User: The target is 4a-hydroxytetrahydrobiopterin dehydratase from Wallemia ichthyophaga: MAEIIPKLENYKQRDNSIERLYTFKGFRGAVKFINAVADECVKHNHHPTITNMYGHVRLNWLTHSTAQAVPGITSKDIELAWECNKAYQTAFGARPYNDRERELEGM

The starting binder is a nanobody, numbered sequentially along its chain: QVQLQESGGGLVQPGGSLRLSCAASGDHETEGVHGWYRQSPGKQRELVATIGRDVNRFHVYSVKGRFTISRENAKNAWYLQMNSLKPEDTGVYYCHAGNKGMTHSWGQGTQVTVSS

This is the structural model for those sequences.
């Protein structure tokens, strides 16, 4: 059995957060994806900054603080980002980056 | 209640390698995302790497390509292989077990010192 290692595909690492742009053919797909993200957030009691502009949805994950005082990127951020990437694989209207988007995301 | 014990820290020259081990005992939940954090002098504790139960790995950019997290679920253990060590990797390394909900478990830490 070949090992499949799901990646944080297209996530960029910031100083204290991870962030990905998700792209859609239109607004309806973007909004449906946002609702799927919300479902995952409720399950984990943790949520990102969500920025939506038409067919673009940007998720930024970070943890401000915990009882252990560990700010920045935590395992909860990583786990939710992985779940959202899985949800995107079958998301209505999902599409790959075009050339301009790849350039703007530093690819 | 889970108890975590780190091992494998020490003093090493730049370019050297160390392998950290974390052993979990007690009522450990193996379904969580586990990880390694470090605290350098004068800095806050920061994430180094995480691993999920499906072997999904994440490494922060500063260690990507040099460090590798791995997991042995049968032994309730996870590891951090640290290669090409640099002086800036110096710090106390903590293993971390993520549990469902808001509960986190931490080890007591193991010192890693990279110096000539």
């Amino acid at each position: 059995m070949a090992e499949i290692i799901p990646k944080l595909e297209n996530y960029k690492q910031r100083d204290n957060s991870i962030e990905r742009l998700y792209t859609f053919k239109g607004f309806r797909g973007a909004v449906k994806f946002i609702n799927a993200v919300a479902d995952e957030c409720v399950k984990h009691n943790h949520h990102p900054t969500i920025t939506n502009m038409y067919g673009h949805v940007r998720l930024n994950w970070l943890t401000h603080s915990t009882a252990q005082a560990v700010p920045g990127i935590t395992s909860k951020d990583i786990e939710l980002a992985w779940e959202c990437n899985k949800a995107y694989q079958t998301a209505f209207g999902a599409r790959p980056y075009n050339d301009r988007e790849r350039e703007l995301e530093g690819m | 209640q889970v108890q975590l014990q780190e091992s494998g820290g020490g003093l090493v020259q730049p370019g050297g390698s160390l392998r950290l081990s974390c052993a979990a005992s007690g009522d450990h939940e193996t379904e969580g995302v586990h990880g390694w954090y470090r605290q350098s002098p004068g800095k806050q504790r920061e994430l180094v790497a995480t691993i999920g139960r499906d072997v999904n790995r994440f490494h922060v950019y500063s260690v990507k390509g040099r460090f590798t997290i791995s997991r042995e679920n049968a032994k309730n253990a996870w590891y951090l292989q640290m290669n090409s060590l640099k002086p800036e990797d110096t710090g106390v390394y903590y293993c971390h077990a993520g549990n469902k909900g808001m509960t986190h478990s931490w080890g007591q830490g193991t010192q890693v010192t990279v110096s000539s």

Which site are we looking at?

Expert: A target surface combining helical residues such as S75, I78, E79 and W82, an N-terminal loop around I5 to L8, and strand residues Q13 and I18. The starting nanobody has no reliable placement on the target. All structures and binding effects here are computed, not measured, and may be mistaken.

User: Is F58V+G101K likely to make the nanobody stickier?

Expert: No, it is predicted to be less sticky. The mutations shrink an aromatic side chain in CDR2 and add positive charge to CDR3. Neither design docks convincingly, so contacts cannot explain the loss.

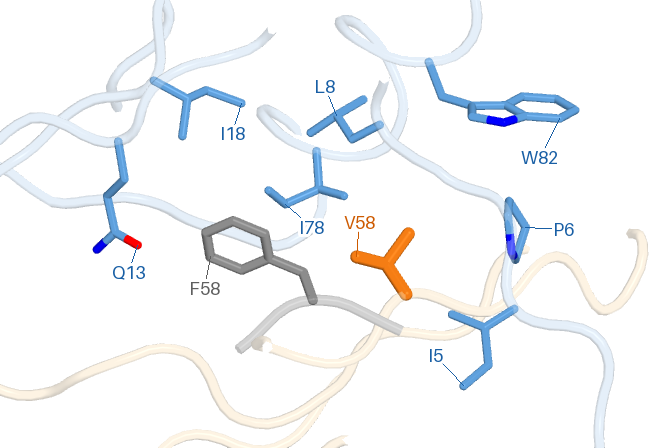
F58V near target L8, I18 and I78, with the old side chain gray, the new one orange and target residues blue. Only one of the repeated predictions is pictured each time, with dashes for its possible hydrogen bonds; only those that persist from model to model count as bonds in the text.

User: Characterise the binding outcome of T50M.

Expert: Predicted binding is impaired. A long, flexible methionine replaces a compact CDR2 threonine, and the placement stays uncertain.

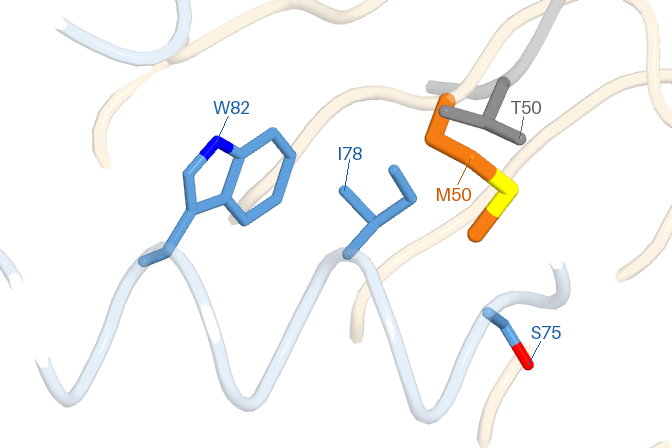
T50M near target S75, I78 and W82.

User: How would you describe the impact of V33F+F58L?

Expert: Negative, by prediction. CDR1 gains a ring while CDR2 loses one, and without a dependable pose neither can be singled out.

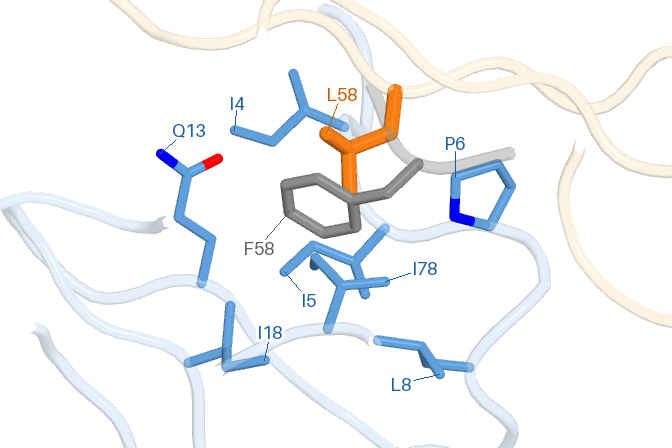
F58L near target L8, Q13, I18 and I78.

User: Say what N56Q+F58I does to the interaction.

Expert: It is expected to loosen it. The pair lengthens one CDR2 amide and swaps the ring at 58 for a branched chain, with no trustworthy contacts to compare.

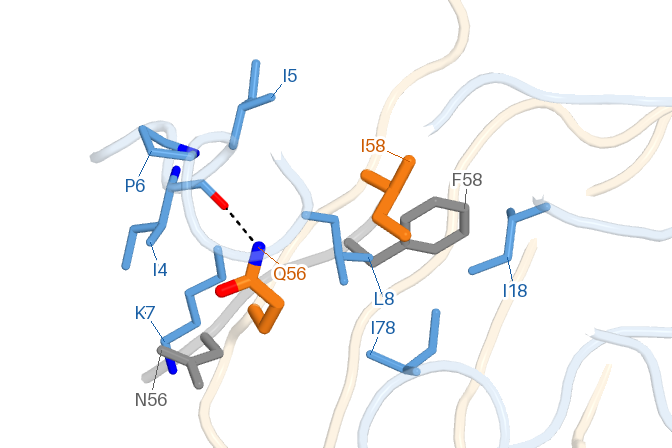
N56Q+F58I near target K7, L8, I18 and I78.

User: Could D54E+V55A+N56R+G101E cost the binder some grip?

Expert: No, the modelled grip stays about the same. Rearranging charges in CDR2 and CDR3 leaves the pose unresolved, and the start remains the best design so far.

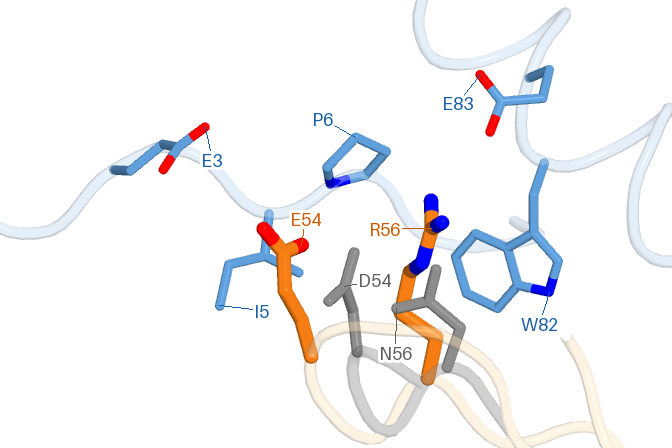
D54E and N56R near target E3, W82 and E83.

User: Does V33G+N56S give the target a stronger partner?

Expert: No, a weaker one is predicted. Both mutations trim side chains, in CDR1 and CDR2, and no clear binding mode emerges.

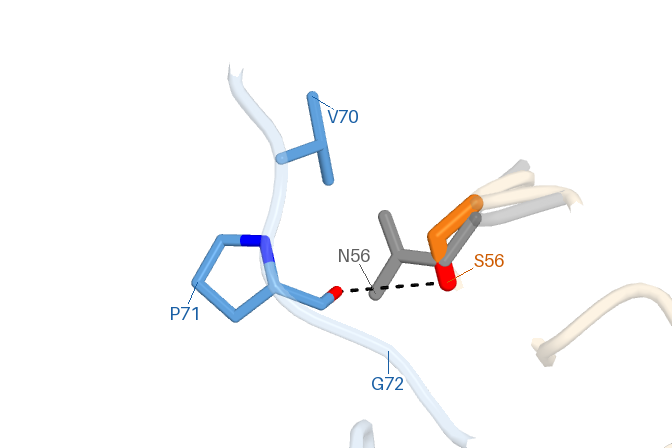
N56S near target V70, P71 and G72, with the old binder laid onto the new pose.

User: Is F58Y likely to make it stickier?

Expert: No, less sticky in the prediction. Tyrosine keeps the ring and adds only a hydroxyl, so aromatic character alone seems insufficient here, though the pose is too doubtful to show why.

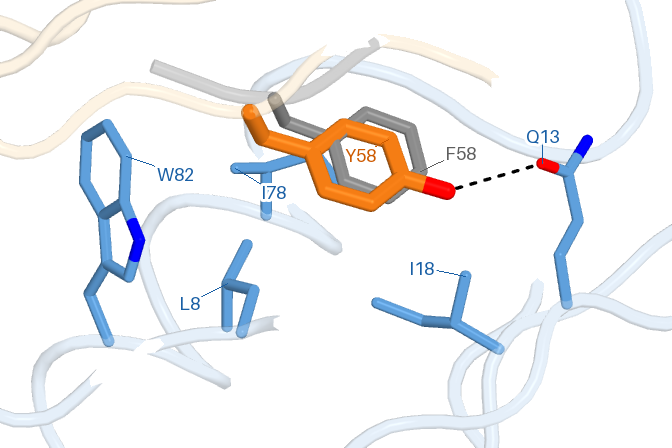
F58Y near target L8, Q13, I18 and I78.

User: What is the binding outcome of F58S?

Expert: Computed binding is impaired. A small polar side chain also falls short of phenylalanine, which suggests its hydrophobic bulk matters, although there are no reliable contacts to confirm that.

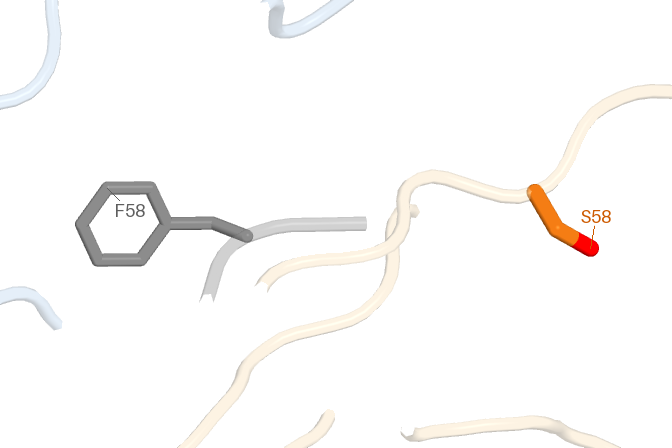
F58S, with the old binder laid onto the new pose and no target residue close enough to draw.

User: What impact does T50F+R57F have?

Expert: A negative one is predicted. CDR2 gains two rings and loses a positive charge, yet the added hydrophobic surface finds no definite place on the target.

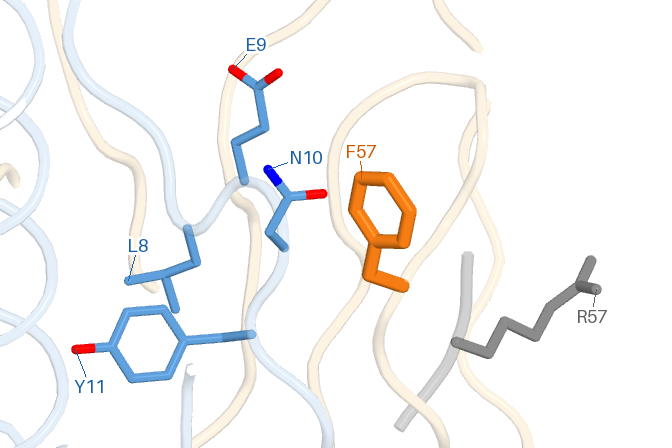
R57F near target L8, E9, N10 and Y11, with the old binder laid onto the new pose.

User: What does G101L do to the interaction?

Expert: Nothing notable is predicted. This CDR3 position tolerates leucine in place of glycine, but the docking stays uncertain and the mutation is not kept.

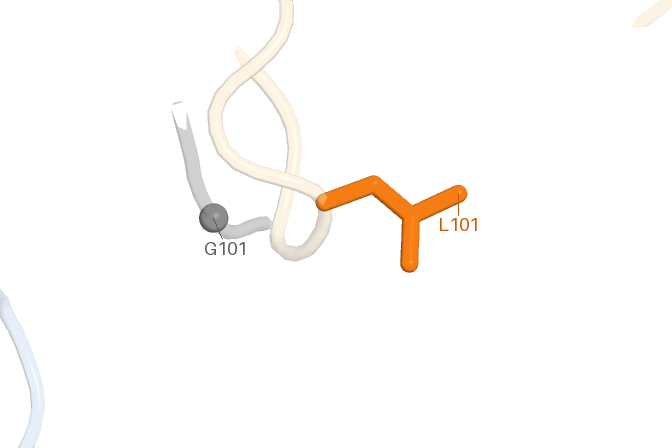
G101L, with the old binder laid onto the new pose and no target residue within drawing range.

User: Could T50Y+N56V cost it some grip?

Expert: Yes, the predicted grip loosens, again without a credible pose. Methionine, phenylalanine and tyrosine at binder position 50 all appear in poorer designs, hinting at limited room, though only methionine is tried alone.

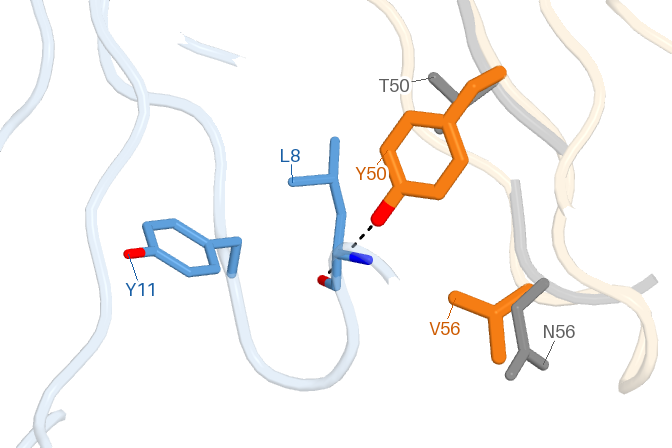
T50Y+N56V near target L8 and Y11, with the old binder laid onto the new pose.

User: Does G32R+G52V make a stronger partner than the best design so far?

Expert: Yes, a stronger one is predicted, and a well-defined pose appears. In CDR2, V52 rests against target E79 and W82, while R32 in CDR1 only grazes E79. Valine plausibly supplies hydrophobic surface that glycine lacks, and arginine suits an acidic neighbour, but their contributions cannot be separated. Both carry forward.

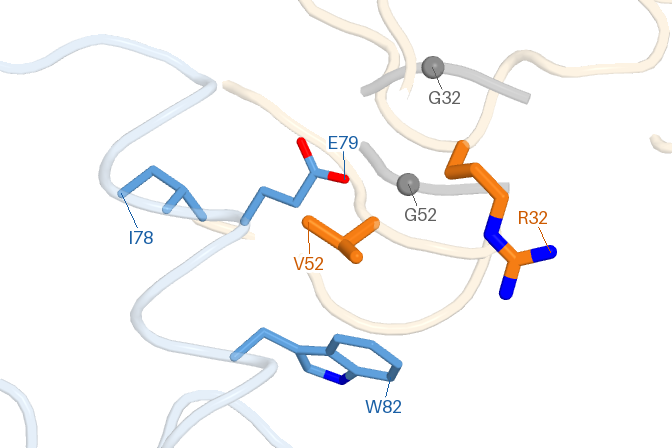
G32R+G52V near target I78, E79 and W82.

User: Is N56Y+F58L likely to make that design stickier?

Expert: No, it is predicted to be far less sticky, and the pose is no longer reliable. Beforehand, binder N56 lies against target W82, and F58 nestles among L8, Q13, I18 and I78. Leucine may underfill that largely hydrophobic patch, or tyrosine may crowd W82.

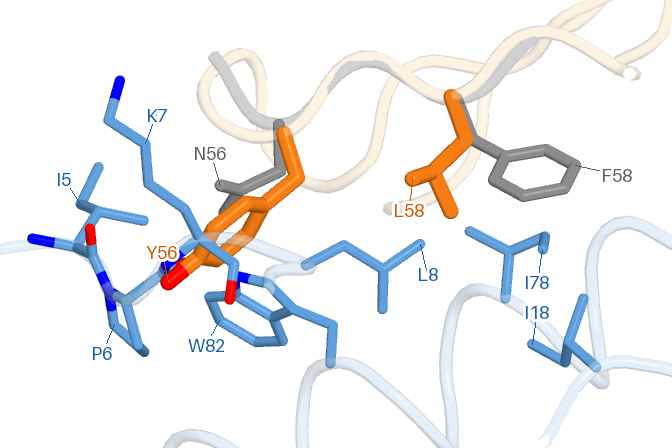
N56Y+F58L near target L8, I18, I78 and W82, with the variant laid onto the earlier design's pose.

User: Characterise the outcome of N56P.

Expert: Predicted binding is severely impaired. Binder N56's contact with target W82 gives way to an uncertain placement. Proline removes the side-chain amide and restricts the backbone, which this version of CDR2 may not accommodate.

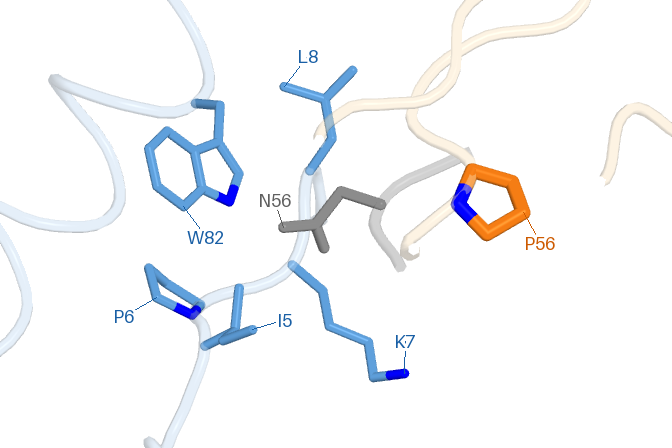
N56P near target K7, L8 and W82, with the variant laid onto the earlier design's pose.

User: How would you describe the impact of R53Y+H104E?

Expert: Positive, by prediction. R53 in CDR2 sits close to target K86, positive against positive. Y53 removes that likely repulsion, leans on W82 and hydrogen-bonds to E83. In CDR3, H104 just brushes target K76, and E104 has no lasting contact. The contacts point toward Y53, but it is not tried alone. Both are kept.

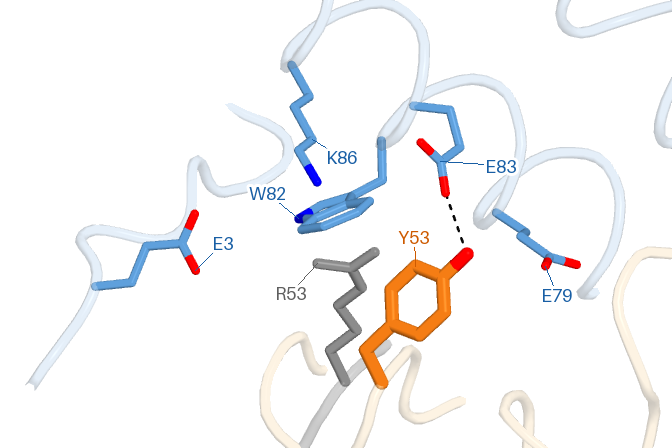
R53Y near target W82, E83 and K86.

User: Say what V52T+Y53H does to the interaction.

Expert: It loosens it in the model, and the pose shifts. Binder V52, now lying against target I78, becomes a threonine that only skims K7, while H53 loses tyrosine's contacts with W82 and E83. Binder T50 moves from I78 to S75, V55 leaves I5, and D54 gains a salt bridge to K7. That apparently cannot make up for the lost hydrophobic packing, so V52 and Y53 stay.

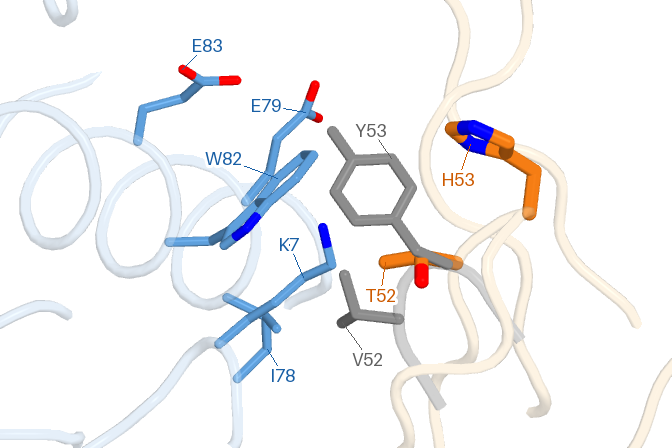
V52T+Y53H near target K7, I78, W82 and E83.

User: Could G98R cost it some grip?

Expert: No, the predicted grip tightens. G98 in CDR3 has no persistent contact, whereas R98 hydrogen-bonds to target S75, lies along K76 and forms a salt bridge with E79. Its reach and positive charge seem well matched to this helix. Elsewhere, binder Q44 bonds to the backbone of V70, T50 meets S75 and Y53 bonds to E79, while V55 leaves I5. This becomes the best design so far.

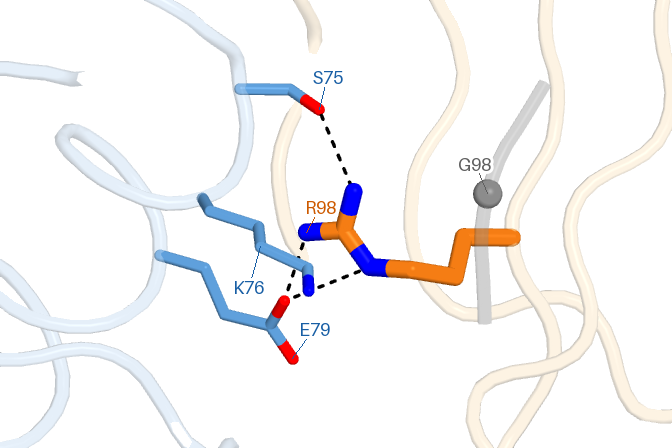
G98R near target S75, K76 and E79.

User: Does V33S+V55G+N56P+R57A give the target a stronger partner?

Expert: Yes, a stronger one is predicted, and all four are kept. In CDR1, S33 retains valine's contact with target E79 and adds a hydrogen bond. In CDR2, V55's packing on W82 becomes glycine's light touch on I5, P6 and W82. P56 gives up asparagine's hydrogen bond to the L8 backbone but sits against K7, L8 and W82. A57 trades arginine's contact with I5 for a backbone-to-backbone hydrogen bond with P6. Binder R32 also gains contact with H44 and R98 packs against E79, while Y53 lets go of E79 and W82.

N56P alone is strongly unfavorable in an earlier design, so its effect seems to depend on context. Perhaps the neighbouring glycine lets the loop adjust, but no single mutation can be credited.

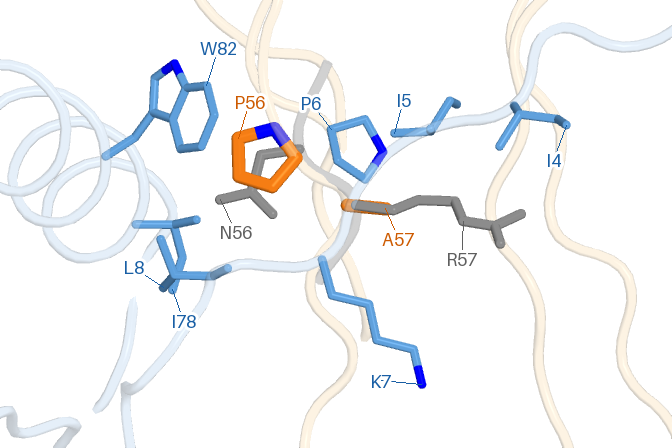
N56P and R57A near target P6, K7, L8 and W82.

User: Which design is best overall?

Expert: The one carrying G32R+V33S+G52V+R53Y+V55G+N56P+R57A+G98R+H104E, with a confidently modelled interface and far better predicted binding than the start: QVQLQESGGGLVQPGGSLRLSCAASGDHETERSHGWYRQSPGKQRELVATIVYDGPAFHVYSVKGRFTISRENAKNAWYLQMNSLKPEDTGVYYCHARNKGMTESWGQGTQVTVSS

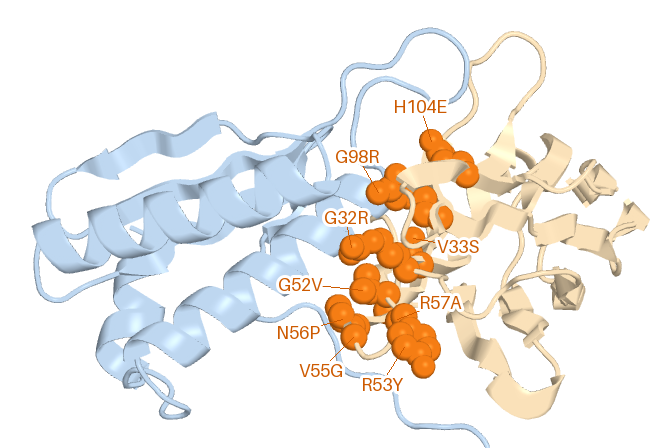
The whole final complex, with the target pale blue, the binder pale orange and side chains that differ from the start as orange spheres.

User: What does this target want from a binder?

Expert: The predictions favor hydrophobic packing around target I78 and polar partners for E79. Binder F58 covers Q13, I18, I73 and I78, while compact T50 and V52 also meet I78. Around E79, they favor arginine at 98 for a salt bridge, serine at 33 for a hydrogen bond, and arginine at 32, which also bonds to H44.

Along the target's N-terminal loop, they favor G55, P56 and A57 as a set, with P56 against K7, L8 and W82 and the A57 backbone bonded to P6. The backbones of binder H59 and Y61 hold Q13, and framework residues Y37, Q44 and L47 cover the stretch from V70 to S75.

They disfavor replacing F58, enlarging T50, swapping V52 and Y53 together for more polar residues, and introducing P56 alone. Positive charge at 53, beside target K86, also looks worth avoiding.